The site chosen on an iron-sulfur cluster biosynthesis family protein from Enterococcus posed a mixed chemical problem. It consisted largely of loops, where nonpolar methionine and isoleucine side chains lay among polar backbone groups, with acidic residues nearby. Covering such a surface buries hydrophobic groups, but it also strips water from polar atoms that then need new partners. All structures and binding changes described here came from computation, and none was observed experimentally.

Target sequence: MRILLDEAAKAKLLSYLGSDKVLLLTFEDGVGPYSQHAMIHMQTQFSINIISSKMEKNDYNEKIPSEIGDFWIKGYSKEELQEELRIKFNPRLSTFSLSGEGGMIDDNLGLIDFTKN

Starting binder, a 91-residue minibinder: GKRLRLEIEIRERNGERFDEVLLSGVFIVKDEEDANRAAFAMLRELRKLTGVRRFRKIGERREETPNGERETGYYRSEDNTVEIIATAEEV

The binder met the target with a helix and several strands. In each trial, a script made substitutions in the best design so far, and the variant was compared with that design. Residues belong to the binder unless marked as the target's.

## Trial 1: L4W

L4W, in the first strand, decreased predicted affinity. Leucine had only grazed target M39, whereas tryptophan lay against it. However, L6 and N36 lost contact with target I40, and E33 lost its hydrogen bond to the target G32 backbone. The bulky ring may have gained its contact by displacing others.

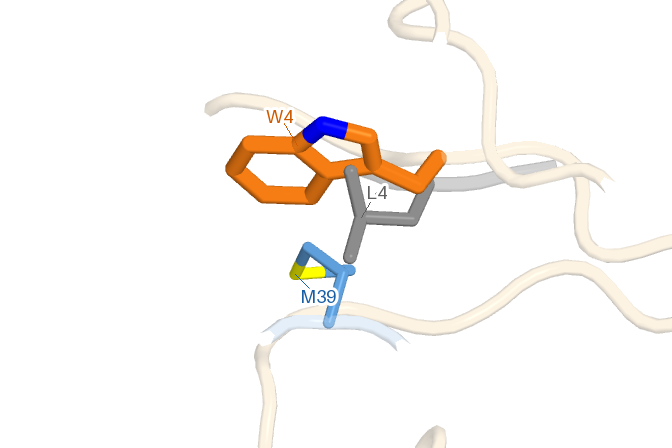
L4W beside target M39, with the old binder laid onto the new pose; in the close-ups, old side chains are gray, new ones orange and target residues blue. Throughout, dashed lines are the polar contacts of just the one model drawn; the text goes by what most predictions agree on, which may be fewer bonds.

## Trial 2: L43G

The helix substitution L43G was computed to be strongly unfavorable. Leucine had rested against target M42, and with glycine the complex could not be modelled reliably. Glycine removes a nonpolar partner for the methionine and also tends to destabilize helices, so either effect could have been responsible.

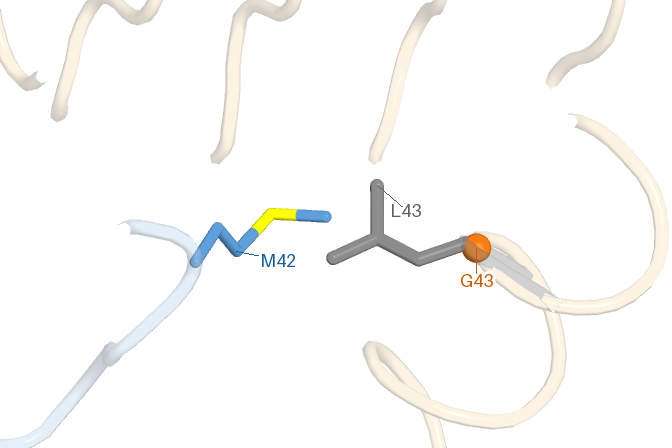
L43G and target M42, with the variant laid onto the earlier design's pose.

## Trial 3: A88V

A88V, in the fifth strand, was expected to hurt binding. Valine touched target M39 and I40 just as alanine had, but the hydrogen bond from E33 to the target G32 backbone disappeared. The added bulk found no new partner and perhaps nudged the loop out of position.

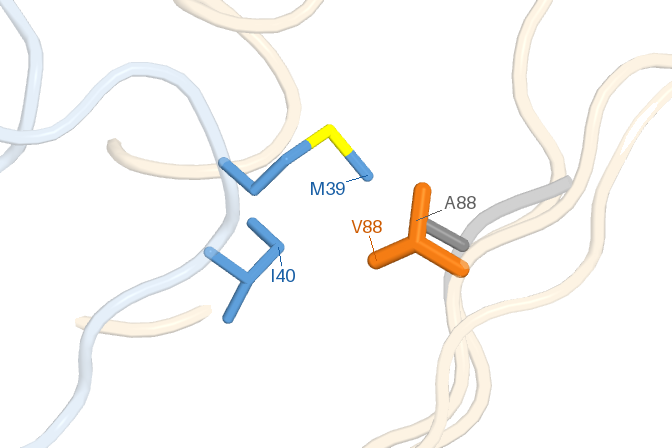
A88V with target M39 and I40.

## Trial 4: A86V

Predicted affinity decreased sharply with A86V, on the same strand. Alanine had lain against target I40, and the valine variant had no dependable binding arrangement. The target isoleucine probably left too little room for a branched side chain.

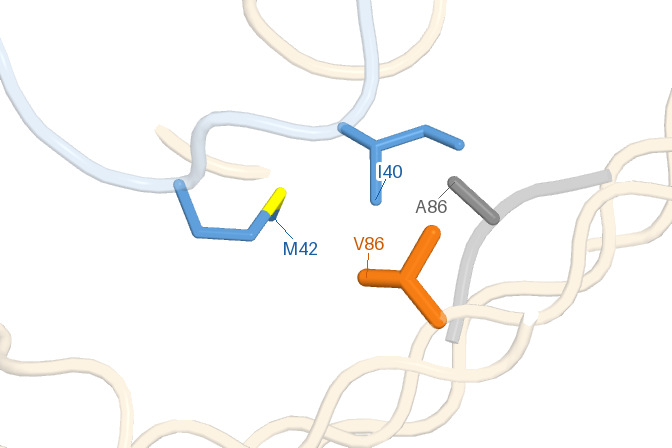
A86V with target I40 and M42.

## Trial 5: E33M, N36D and R56E

Together, E33M and N36D in the helix and R56E in the third strand were computed to be highly unfavorable. E33 had touched target V31 and hydrogen-bonded to the target G32 backbone, N36 had bonded to the backbone of target D29 and H41, and R56 had merely brushed target Q43. The variant's placement was uncertain. Aspartate lacks asparagine's hydrogen-bond donor and might have been repelled by target D29, but the substitutions could not be assessed separately.

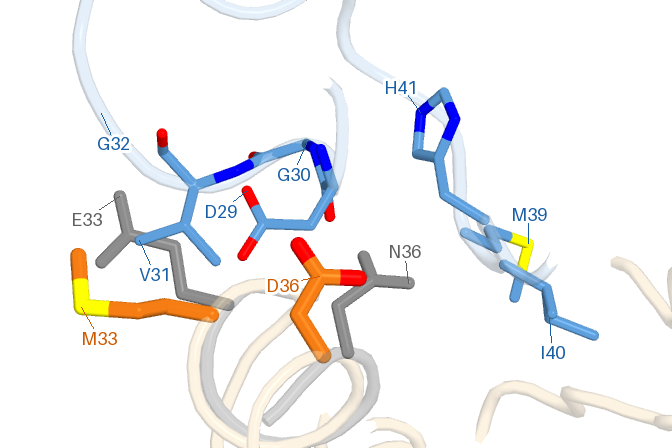
N36D and E33M near target D29, V31, G32 and H41, with the variant laid onto the earlier design's pose.

## Trial 6: I8V

I8V, in the first strand, left predicted affinity essentially unchanged. The shorter side chain only just reached target M42, which isoleucine had contacted firmly. L6 also parted from target I40, while R47 gained a salt bridge with target E79. Close contact from position 8 seemed dispensable, or its loss was offset. Isoleucine was retained.

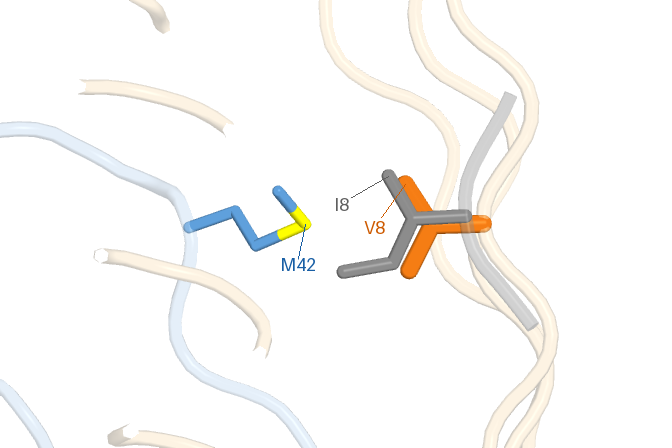
I8V with target M42.

## Trial 7: E78Q

The loop substitution E78Q increased predicted affinity and was carried forward. Glutamate had made no consistent target contact, and glutamine only skimmed target M104. Elsewhere, Y75 gained a hydrogen bond to the target M42 backbone, while N36 lost contact with target I40. Removing a charge near a nonpolar patch may have helped, although the faint direct contact explained little.

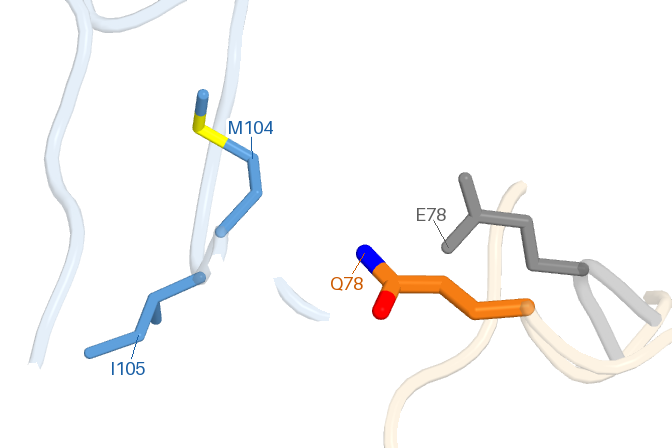
E78Q with target M104 and I105.

## Trial 8: L6F

L6F, in the first strand, was expected to hurt binding badly. Leucine had adjoined target I40, whereas phenylalanine left the docking unresolved. Both are hydrophobic, so the likelier problem was a rigid ring that crowded either the target loop or the binder's own core.

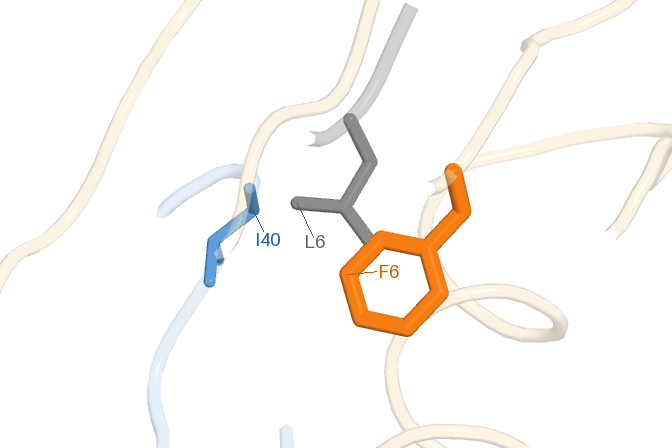
L6F with target I40.

## Trial 9: R47L and F55W

Combining R47L in the helix with F55W in the third strand caused a large decrease in predicted affinity. R47 had formed a salt bridge with target E80 and a hydrogen bond to the target E79 backbone, neither of which a leucine side chain can make. F55 had bonded to target T44 through its main chain. No trustworthy complex emerged, so lost polar contacts could not be distinguished from crowding by tryptophan.

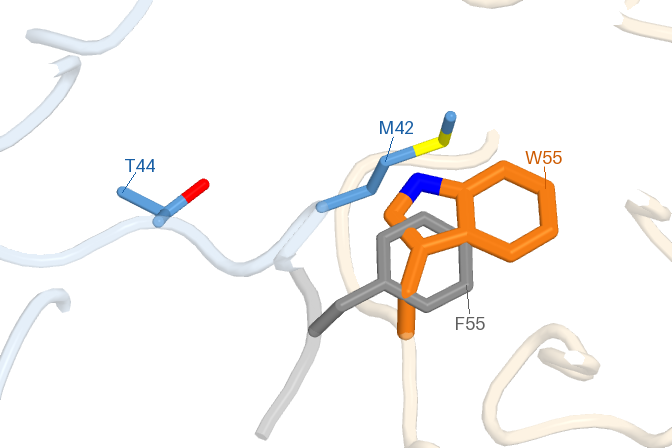
F55W with target M42 and T44.

## Trial 10: F40W and F55N

F40W in the helix and F55N in the third strand were together computed to be favorable, and both were kept. Tryptophan preserved phenylalanine's contacts with target F27, D29 and M42, reached target Q43, and hydrogen-bonded to the target H41 backbone. Asparagine retained the main-chain bonds to target T44 and added a bond to the target M42 backbone. R47 lost its bond to the target E79 backbone.

Both new side chains carried NH donors that phenylalanine lacks, a plausible match for a loop with available carbonyls. Their individual contributions remained unknown.

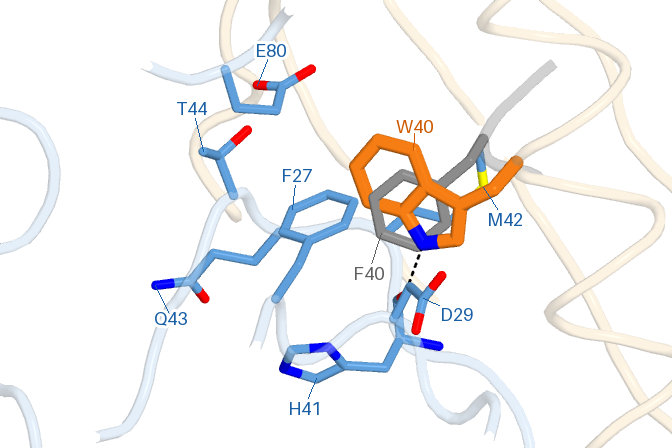
F40W with target F27, D29, H41, M42 and Q43.

## Trial 11: E71V, Y74E and V91I

Predicted affinity increased with E71V and Y74E in the fourth strand and V91I at the C-terminus, and all three were carried forward. Glutamate 71 had touched target M39 and I40, while valine touched only the methionine. Positions 74 and 91 made no lasting target contact before or after. R47 gained a salt bridge with target E79 and the K57 backbone bonded to target Q43, though N36 lost contact with target I40. A nonpolar, strand-favoring valine may have suited the methionine, but no variant isolated its effect.

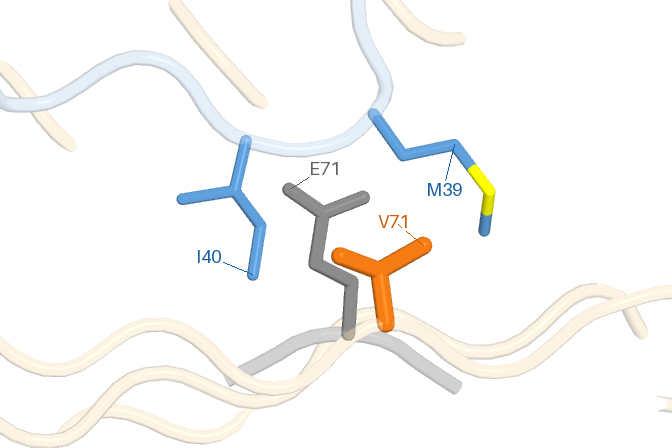
E71V with target M39 and I40.

## Trial 12: V71F and E89F

V71F and E89F, in the fourth and fifth strands, were computed to be roughly neutral and were not adopted. Phenylalanine 71 reached target I40 as well as M39, while position 89 lost its faint contact with that methionine. L6 and Y75 gained interactions with target I40, but E32, K57 and E69 lost theirs with target A38, Q43 and M39, respectively. The gains and losses apparently balanced.

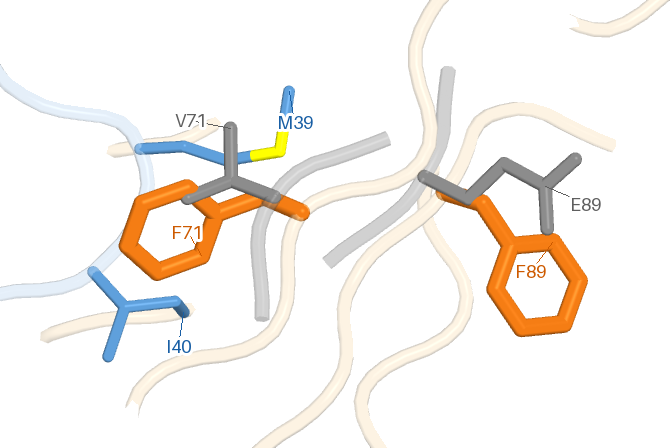
V71F and E89F with target M39 and I40.

## Trial 13: N55F and Q78E

The paired reversions N55F and Q78E were expected to hurt binding severely. Phenylalanine only grazed target M42 and Q43, and asparagine's hydrogen bonds to target M42 and T44 were gone. Glutamate lost the light contact with target M104, and N36 no longer bonded to the target H41 backbone. A new salt bridge between R44 and target E79 evidently did not compensate. The result was consistent with a useful role for N55, but glutamine's computed advantage in trial 7 suggested that position 78 contributed too.

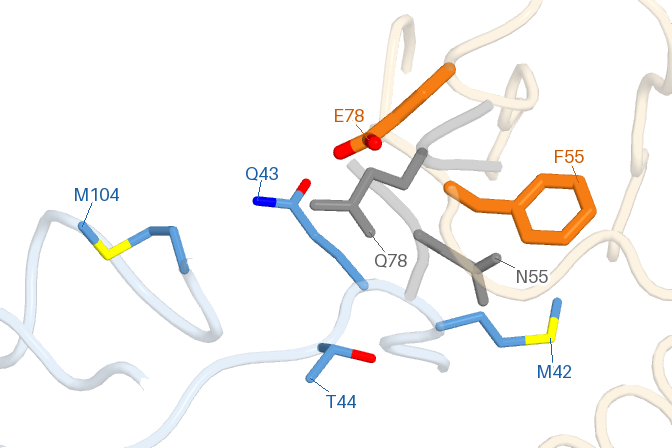
N55F and Q78E with target M42, Q43, T44 and M104.

## Trial 14: E33D, L43R and T87I

E33D and L43R in the helix, with T87I in the fifth strand, decreased predicted affinity greatly. The shorter aspartate lost glutamate's bond to the target G32 backbone and only skirted that loop. Arginine scarcely reached target M42, and position 87 lost its slight contact with target I40. Y75 and A86 also withdrew from target I40, and I8 from target M42. A charge beside the methionine was a plausible cause, though confounded with the other substitutions.

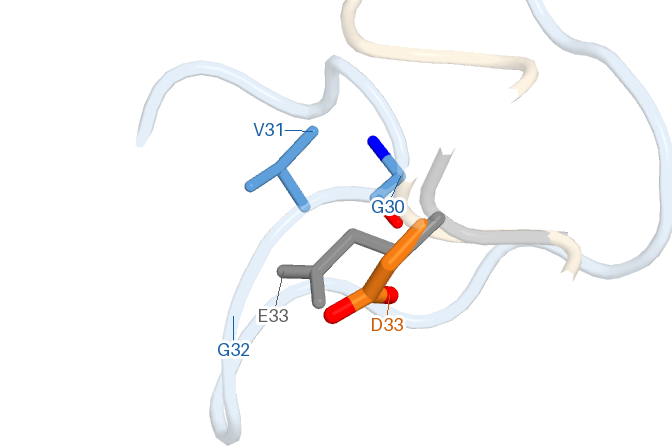
E33D with target G30, V31 and G32.

## Trial 15: E64K

E64K, in the third strand, made no appreciable difference to predicted affinity and was not kept. Neither residue engaged the target consistently, so the charge reversal was probably too remote to matter.

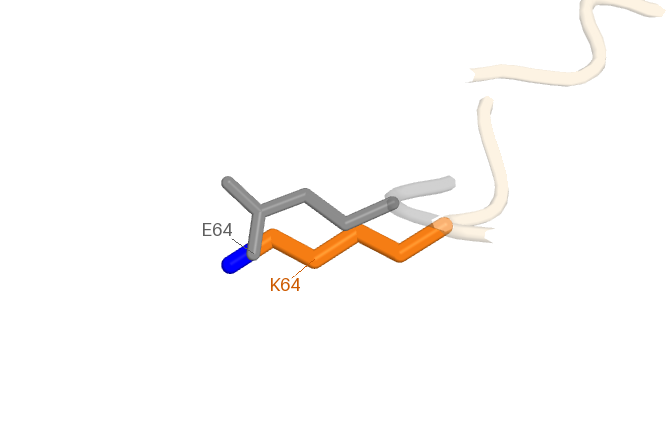
E64K, with no target residue close enough to be drawn.

## Trial 16: E32L

The helix substitution E32L was computed to be unfavorable. Glutamate had contacted target A38 and M39, but leucine kept only the methionine, and the K57 backbone lost its bond to target Q43. Similar losses had carried no net cost in trial 12, so the contacts offered only a partial explanation.

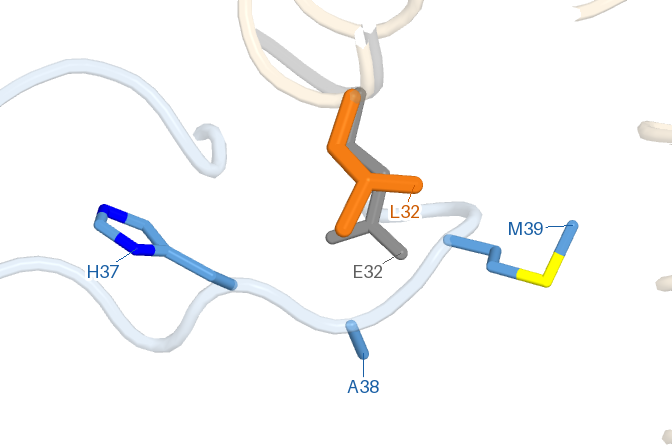
E32L with target H37, A38 and M39.

## Trial 17: A39S

Predicted affinity held steady with A39S in the helix, and alanine stayed. Both residues lay against target M42, suggesting that a small side chain could carry a hydroxyl here without penalty.

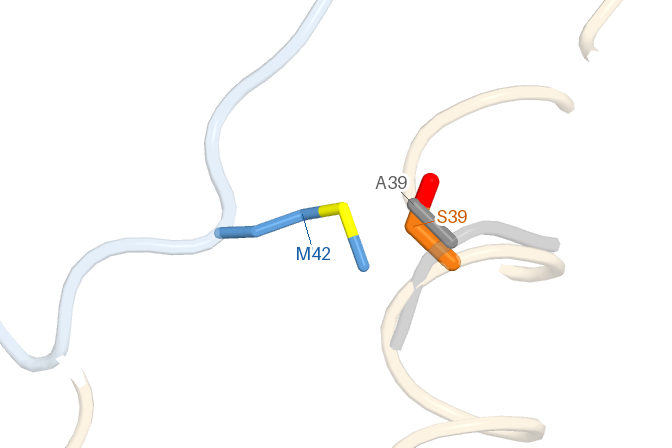
A39S with target M42.

## Trial 18: R54S

The loop substitution R54S was expected neither to help nor to hurt, and was not adopted. Arginine had rested against target T44 and I105, whereas serine only brushed target T44 and M104. R47 also lost its salt bridge with target E79. These contacts appeared to contribute little.

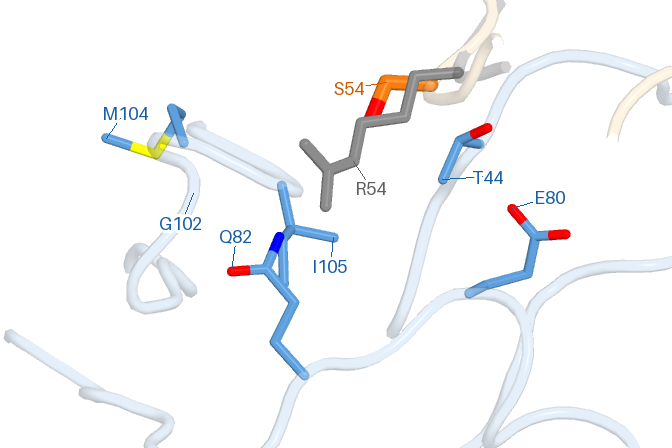
R54S with target T44, M104 and I105.

## What the target asked of a binder

The best design overall came from trial 11. It carried F40W, F55N, E71V, Y74E, E78Q and V91I, with a confidently modelled interface and a predicted affinity far above that of the starting binder.

Final sequence: GKRLRLEIEIRERNGERFDEVLLSGVFIVKDEEDANRAAWAMLRELRKLTGVRRNRKIGERREETPNGERVTGEYRSQDNTVEIIATAEEI

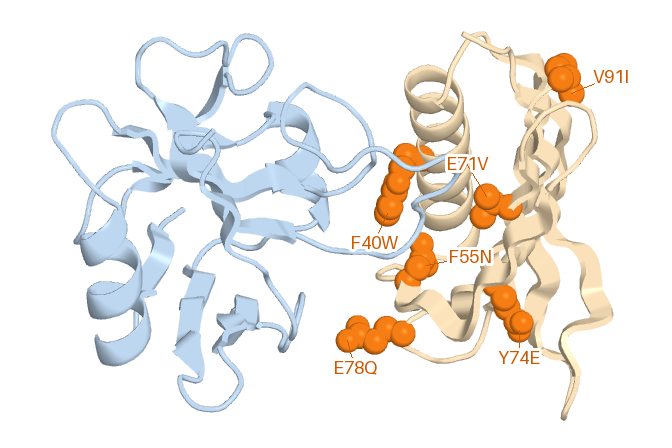
The whole final complex, with the target pale blue, the binder pale orange and side chains that differ from the start as orange spheres.

The predictions favored a close nonpolar fit around target M39, I40 and M42, with leucine at binder positions 6 and 43 and alanine at 86 and 88. They also favored designs that hydrogen-bonded to the target backbone from E33, N36, W40, N55 and Y75, although evidence for these residues came from contacts and combined substitutions. Around this center, the preferred design had glutamate at 32, neutral glutamine at 78, valine at 71 and R47 facing target E79 and E80. Positions 8, 39, 54 and 64 tolerated the substitutions tried.

The predictions argued against extra bulk at positions 4, 6, 86 and 88, against glycine at 43 and, less certainly, against a charge there or the loss of backbone-binding side chains. Overall, they favored a binder that left room for the target loop's hydrophobic side chains while supplying partners for its polar backbone.